The target was a thioredoxin family protein from Oligoflexus, possibly a single domain of a longer chain.

Target sequence: MNEIQGSEAFQSKIIATGGSFLLDFWGPSCAPCIDLNRALEALENDYHGKLTFVKINADEEIDIATQYGIRGLPTLILIHKGKIVDRWIGVMAMATLKAKLDKALGALM

The binder was a nanobody, numbered sequentially along its chain rather than by an antibody scheme.

Starting design: QVQLVESGGGLVQPGGSLRLSCAASGFTISNNVMSWVRQAPGEGFEWVSSIYPDGRIRDGDSAKGRFTTSRDDAKNTLYLQMSNLQPEDTGVYYCATMRYHRYYGALYSWGQGTQVTVSS

Computed backbone of the complex, before any changes:
Amino acid sequence: MNEIQGSEAFQSKIIATGGSFLLDFWGPSCAPCIDLNRALEALENDYHGKLTFVKINADEEIDIATQYGIRGLPTLILIHKGKIVDRWIGVMAMATLKAKLDKALGALM
Amino acid sequence: QVQLVESGGGLVQPGGSLRLSCAASGFTISNNVMSWVRQAPGEGFEWVSSIYPDGRIRDGDSAKGRFTTSRDDAKNTLYLQMSNLQPEDTGVYYCATMRYHRYYGALYSWGQGTQVTVSS
Repeated sequence: MNEIQGSEAFQSKIIATGGSFLLDFWGPSCAPCIDLNRALEALENDYHGKLTFVKINADEEIDIATQYGIRGLPTLILIHKGKIVDRWIGVMAMATLKAKLDKALGALM
Repeated sequence: QVQLVESGGGLVQPGGSLRLSCAASGFTISNNVMSWVRQAPGEGFEWVSSIYPDGRIRDGDSAKGRFTTSRDDAKNTLYLQMSNLQPEDTGVYYCATMRYHRYYGALYSWGQGTQVTVSS
């Protein structure tokens, strides 16, 4: 799972591309975030060509986290064509995560 | 219980200075990343600066060269010294920190804010 570092990379790789991205806002001191990152890595290949997973360290990318109104960790944000489509806050089981992703991708048609 | 209480805002003329304070209780600020965030009227939130547990400071674009973040660990208080204030600096200034929990993740704790108005 790729990591975004810096506002310039965020703009050029995520916002300007026109693609679909799942943004994973996490922190190294957030144990539930580490567990969610592991679940996302396990799911990543199932969404190849449909949804690109990226992680953003909220302790280091404070301006991006502030811009997106991050109020807690973990937070997942679904981006499509540079716009927020959905947002999920808190821990969730892998089955719940997959159901949310599949539902959100279906709605993008 | 965690509390963050900002103070020191007010009305100043362009070019003026203000010192904002954030008194924290219920946790130790030197163990946390402490941040200043502001909101101009009708705008989104803008990160101003942060100080890390090890004392490292990171400034957003609006703070560079004009604002200085510091903390007093004995008083558990965060400071923002602002100089050469301009009308664009008008807004509500918040003290904020990400509070980590072993089982639940993290929550951002914010104060109620202090108003800074820069006008002639």

The target's site ran across Ser29 to Pro32, an acidic stretch from Asp59 to Thr66, and a loop from Ile70 to Leu73. All structures and binding effects here are model predictions, and experiments might show otherwise.

Initially, the binder's CDR2 residues Tyr52, Arg56 and Arg58 made polar contacts with target Asp59 and Glu60, while framework Val37 and Trp47 lay against the helix bearing Thr66. In CDR3, Met98 and Tyr100 packed on target Leu73, and Ala106 and Tyr108 formed backbone hydrogen bonds with Leu73 and Arg71, respectively. Mutations below are all in the binder.

## Round 1

Tyr104Ser was predicted to be affinity-neutral. Both side chains at this CDR3 position only grazed target Pro32 and Leu73, suggesting that the ring contributed little. The starting sequence remained the working design.

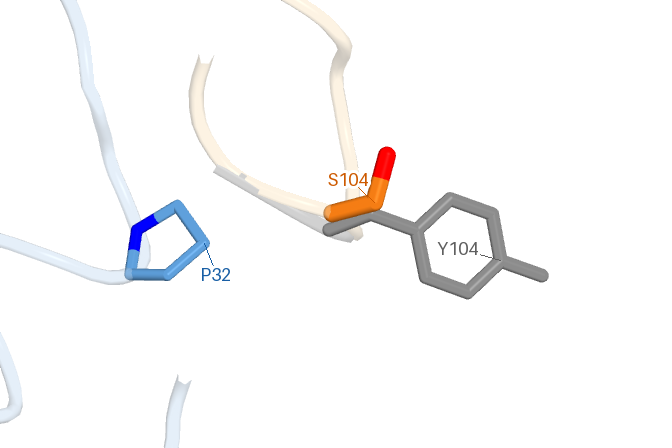
Tyr104Ser near target Pro32, with the old side chain gray, the new one orange and target residues blue. Throughout, dashed lines are the polar contacts of just the one model drawn; the discussion ignores those that don't recur across predictions.

## Round 2

According to the prediction, Arg58Ile/Arg102Trp/Tyr104Val bound far worse than the working design, and it was dropped. No reliable pose emerged. Arg58 had hydrogen-bonded to the backbone of target Glu60, which an isoleucine side chain cannot do. The other two positions had been peripheral, but the cause was not isolated.

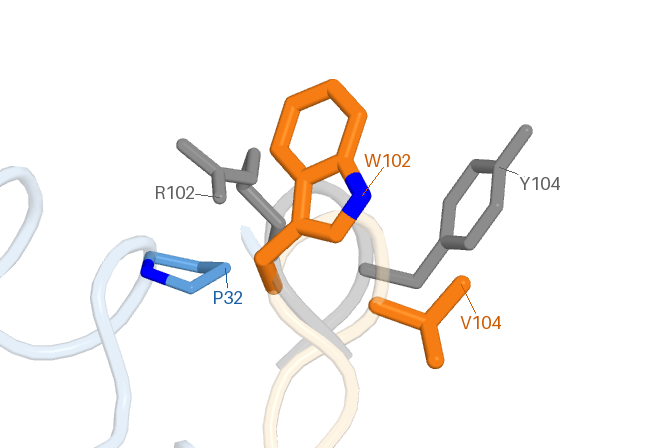
Tyr104Val and Arg102Trp with target Pro32.

## Round 3

Modelled binding deteriorated after Gly105Leu, so glycine stayed. It had lightly touched target Cys30, Pro32 and Leu73, whereas leucine packed on Leu73. The added contact does not explain the loss; CDR3 may need glycine's small size or backbone freedom here.

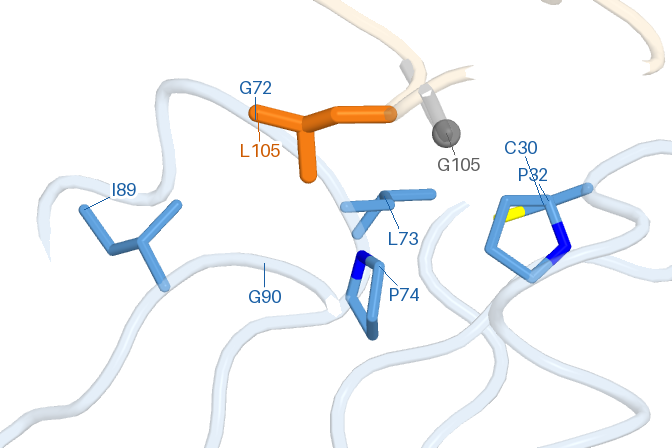
Gly105Leu among target Cys30, Pro32, Gly72 and Leu73.

## Round 4

Arg58Phe/Tyr100His/Tyr104Val sharply reduced predicted target engagement and was discarded. The complex could not be placed with confidence. Besides removing Arg58's hydrogen-bond donor, it replaced Tyr100, which had packed on target Ser29, Cys30 and Leu73 and hydrogen-bonded to Asp59. The shorter histidine may not span that distance.

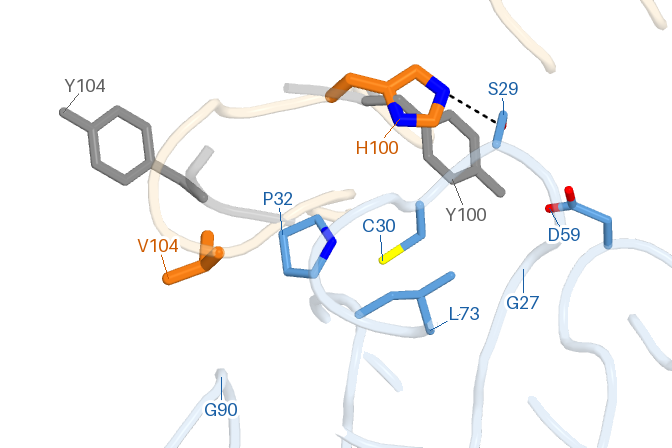
Tyr100His and Tyr104Val with target Ser29, Cys30, Pro32, Asp59 and Leu73.

## Round 5

Val33Leu was computed to enhance affinity and entered the working design. Valine at this CDR1 position had made no steady target contact, while leucine packed on target Asp59 and Ile62. Its extra length probably let it reach nonpolar surface within the acidic stretch.

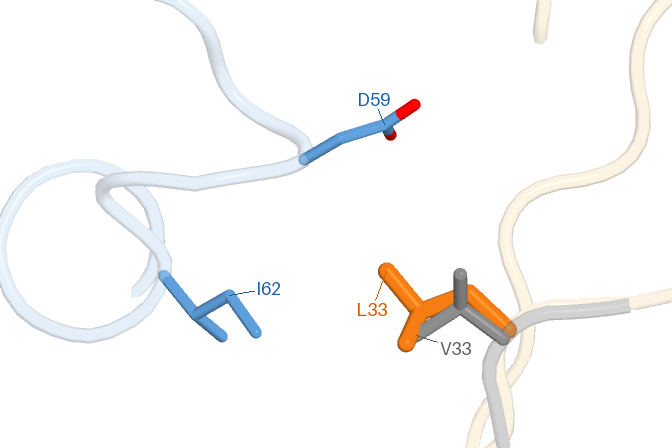
Val33Leu beside target Asp59 and Ile62.

## Round 6

The model had Leu33Ser/Arg58Glu/Tyr100Phe binding much more weakly than the working design, and it was rejected. No dependable pose was found. Arg58 by now also formed a salt bridge with target Glu60, so glutamate would bring like charges together. Serine gave up leucine's packing surface, and phenylalanine lacked the hydroxyl that had bonded to target Asp59. Any of these could have contributed.

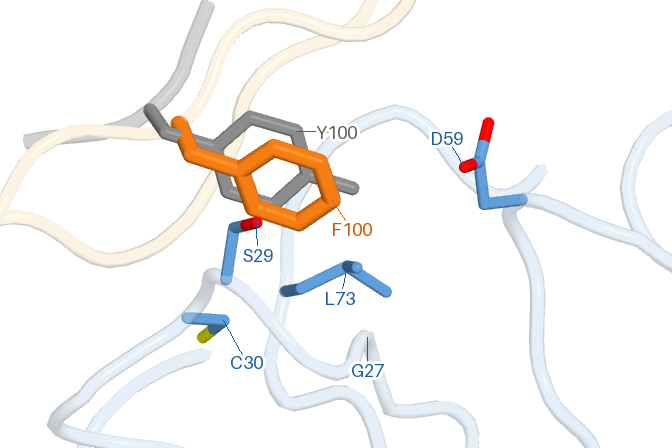
Tyr100Phe with target Ser29, Cys30, Asp59 and Leu73.

## Round 7

Predicted binding remained comparable after Arg102Lys, which was not kept. Lysine preserved the positive charge and, like arginine, only brushed target Ala31 and Pro32.

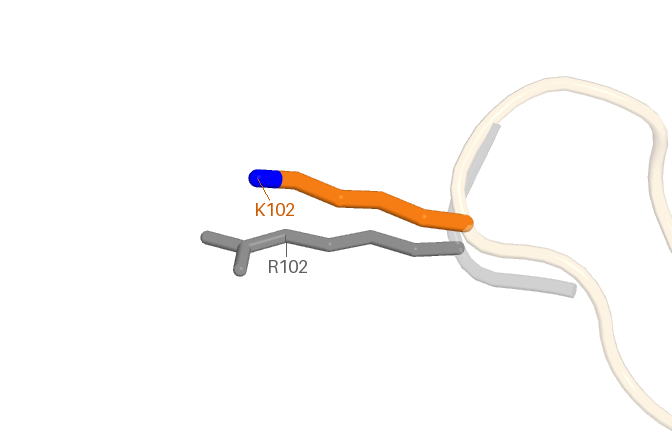
Arg102Lys, with no target residue near enough to draw.

## Round 8

Arg58Trp/Tyr100Ser/Tyr103Phe greatly lowered computed target engagement and was set aside. Its pose was uncertain. Tyr103 had hardly touched target Pro32, so the likelier causes were the loss of Arg58's charge opposite target Glu60 and of Tyr100's ring against Cys30 and Leu73.

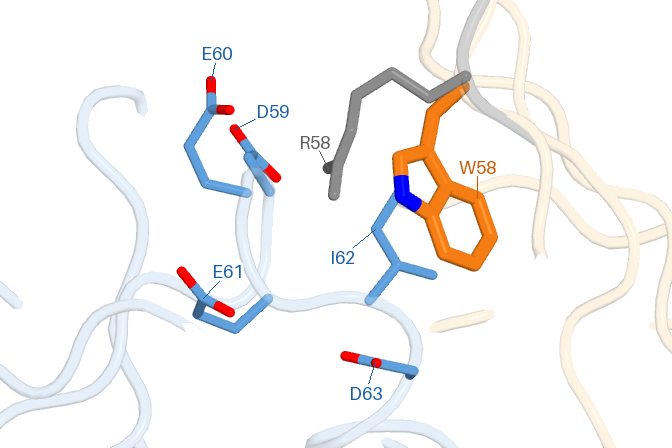
Arg58Trp laid onto the earlier design's pose, near target Asp59, Glu60 and Ile62.

## Round 9

Tyr104Ser, now tried alongside Leu33, was again predicted to be affinity-neutral and was not adopted. Contact with target Pro32 and Leu73 stayed marginal.

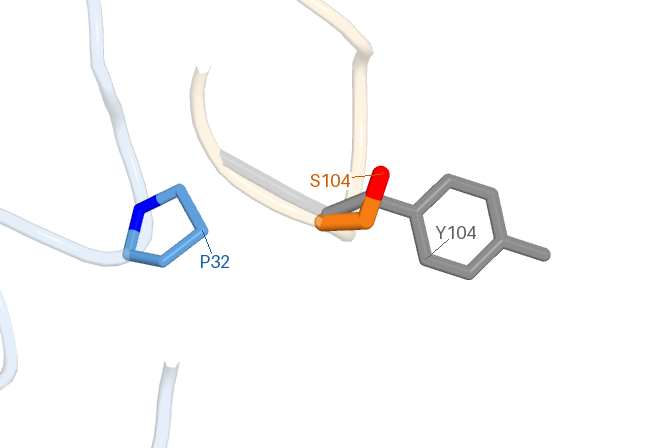
Tyr104Ser beside target Pro32.

## Round 10

According to the prediction, Arg58Lys/Tyr104Ser/Leu107Arg bound better, and it became the working design. Lys58 kept both the backbone hydrogen bond and the salt bridge to target Glu60, as suits another long, positive side chain. Ser104 remained peripheral, and Arg107 skimmed target Arg71 and Gly72 as leucine had. These unchanged contacts did not explain the gain. Tyr104Ser had been neutral alone, pointing toward the other two mutations without separating them.

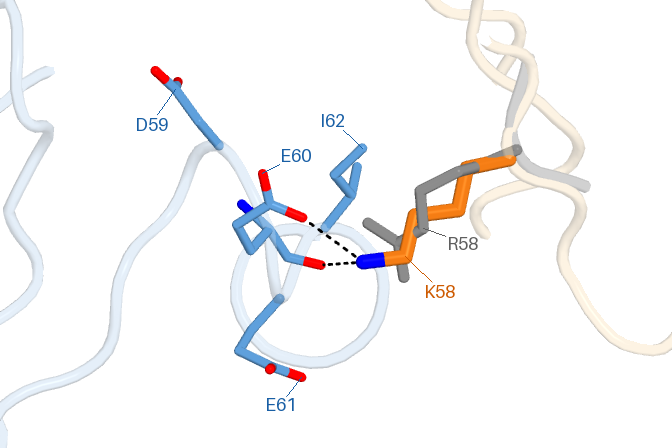
Arg58Lys with target Asp59, Glu60, Glu61 and Ile62.

## Round 11

Modelled binding held about level after Thr28Ser/Ile29Val/Met98Leu, and the working design stood. Neither CDR1 position had steady target contact before or after. Leu98 packed on target Leu73 as methionine had, and binder Val37 regained its packing on target Thr66 without evident benefit.

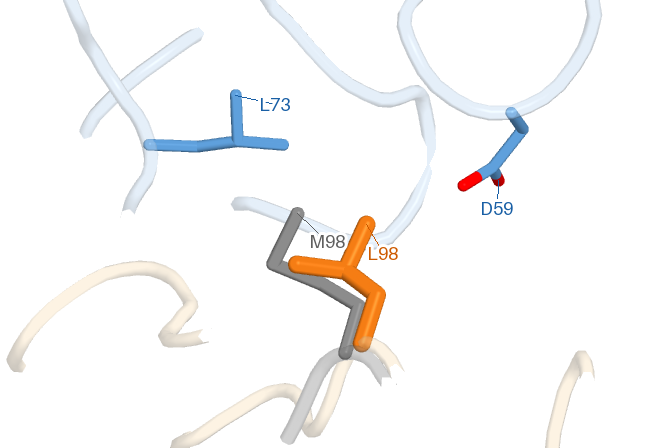
Met98Leu with target Asp59 and Leu73.

## Round 12

Met98Leu alone left predicted target engagement comparable and was not retained. Both residues packed on target Leu73, suggesting that similarly sized nonpolar side chains were interchangeable there.

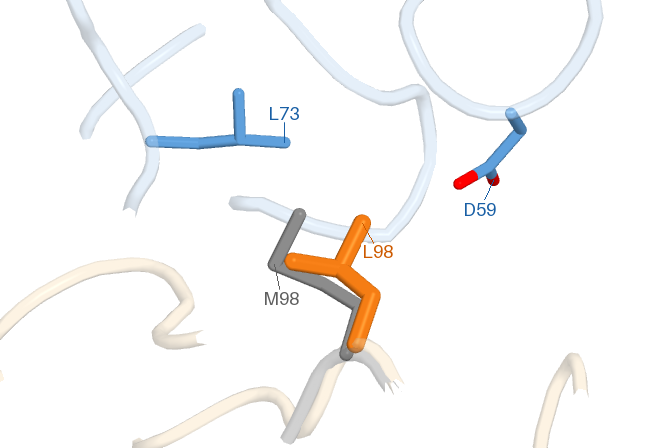
Met98Leu near target Leu73 and Asp59.

## Round 13

Leu33His/Tyr100His/Tyr108Phe was computed to be strongly affinity-reducing and was abandoned. No trustworthy pose remained. Polar histidines replaced the residues that had packed on target Ile62 and Leu73. Tyr108 had packed on target Ile70 and Arg71; phenylalanine could in principle preserve that and the backbone bond, making the histidines the stronger suspects.

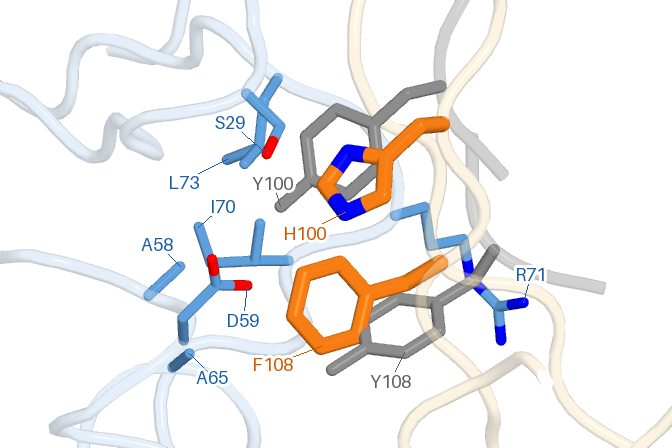
Tyr108Phe and Tyr100His with target Ser29, Asp59, Ile70, Arg71 and Leu73.

## Round 14

The model indicated that Arg102Lys bound about as well as the working design, which stayed unchanged. As in round 7, either residue made only glancing contact with target Ala31 and Pro32.

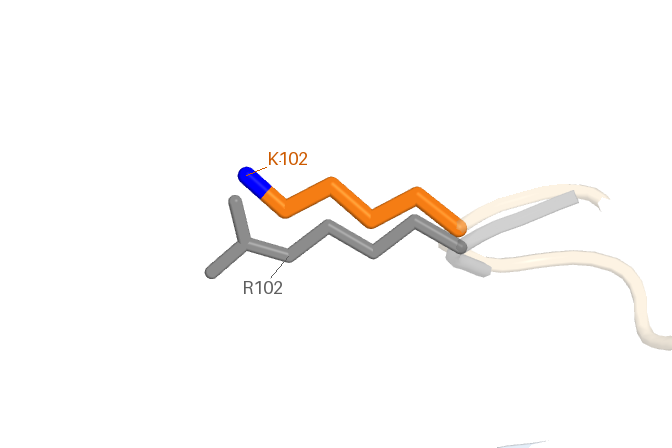
Arg102Lys, with no target residue within drawing range.

## Round 15

Predicted binding stayed similar after His101Tyr, so it was left out. Histidine had no steady target contact, and tyrosine just reached target Pro32, apparently too lightly to matter.

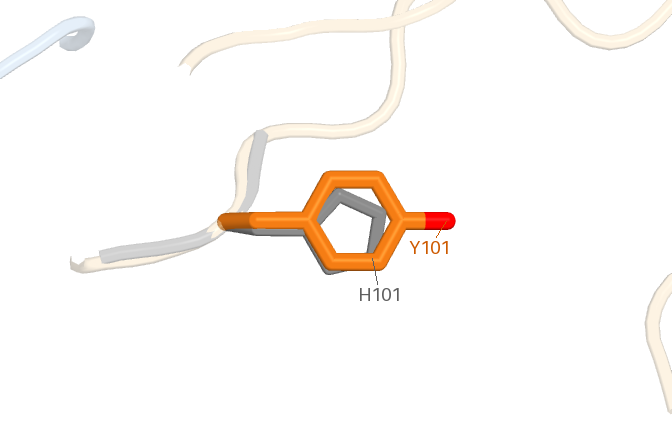
His101Tyr, with no target residue close enough to show.

## Round 16

Leu33Phe/Ser50Phe/Tyr108Asp cut modelled target engagement severely and was not carried forward. The binder had no convincing placement. Leu33 had packed on target Ile62 and Ser50 had grazed it, so two phenylalanines may have crowded that spot. Aspartate also removed the ring that had lain on target Ile70 and Arg71, a loss its complementary charge might not offset.

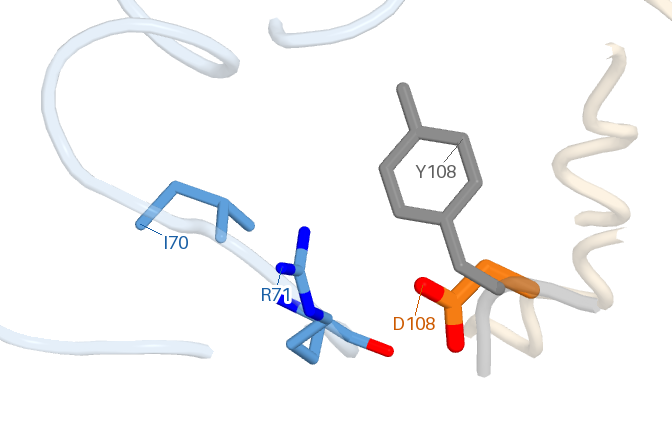
Tyr108Asp laid onto the earlier design's pose, beside target Ile70 and Arg71.

## Round 17

Met98Tyr/His101Tyr/Arg102Lys was predicted to enhance affinity and became the working design. Tyr98 took over the packing on target Leu73, while Tyr101 and Lys102 only skirted the Pro32 area. Framework Phe45 gained packing on target Arg71, while Tyr100 lost its hydrogen bond to Asp59 and Tyr108 its packing on Ile70. The mutations at 101 and 102 had each been neutral alone, so the larger ring at 98 was a plausible cause, though it was never tested singly.

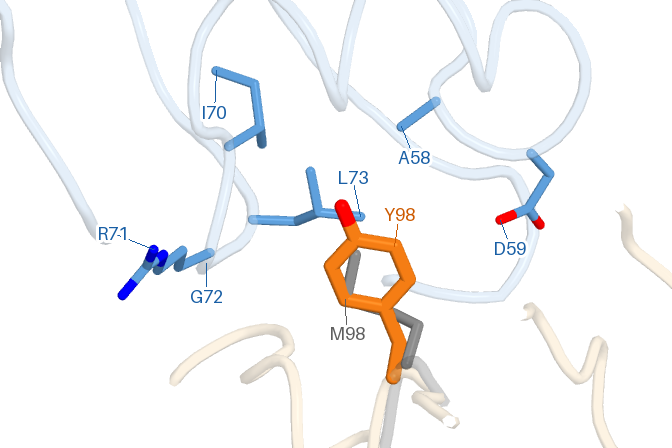
Met98Tyr with target Asp59, Ile70, Arg71, Gly72 and Leu73.

## What the predictions favor

The best design was the round 17 variant, Val33Leu/Arg58Lys/Met98Tyr/His101Tyr/Arg102Lys/Tyr104Ser/Leu107Arg. It had a confidently modelled interface and was predicted to bind far better than the start.

Final design: QVQLVESGGGLVQPGGSLRLSCAASGFTISNNLMSWVRQAPGEGFEWVSSIYPDGRIKDGDSAKGRFTTSRDDAKNTLYLQMSNLQPEDTGVYYCATYRYYKYSGARYSWGQGTQVTVSS

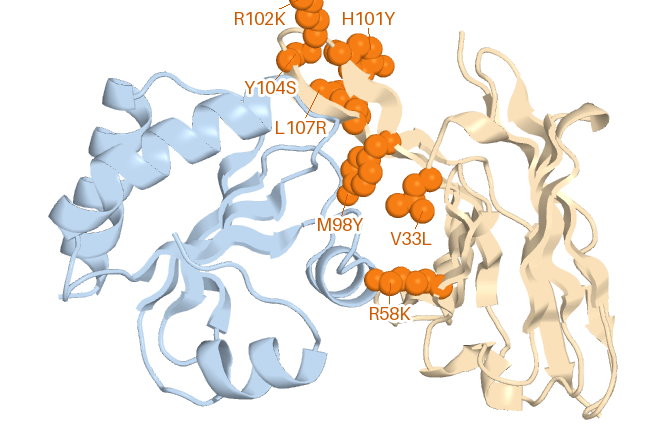
The final complex, with the target pale blue, the binder pale orange and side chains that differ from the start as orange spheres.

On the target's acidic stretch, the predictions favor positive side chains at binder positions 56 and 58 facing Glu60, with Tyr52 bonding to the Asp59 backbone. They also favor nonpolar cover for target Ile62, from binder Trp47 and from leucine at 33, the only mutation that improved predicted binding on its own.

Target Leu73 appears to suit a nonpolar or aromatic residue at binder position 98, with tyrosine in the best design. Binder Tyr100 covered target Ser29 and Cys30, and its bond to Asp59 seemed dispensable. Binder Ala106 and Tyr108 held the target's Arg71 to Leu73 loop through backbone bonds, while the rings of Phe45, Tyr108 and Trp110 packed on Arg71. Binder positions 101, 102 and 104 tolerated the single substitutions tried.

The predictions argue against leucine in place of Gly105. They also disfavor removing the positive charge at 58, replacing Tyr100 or Tyr108, or exchanging Leu33 for a polar or aromatic residue, although those changes were only tried in combinations and their separate costs remain unknown.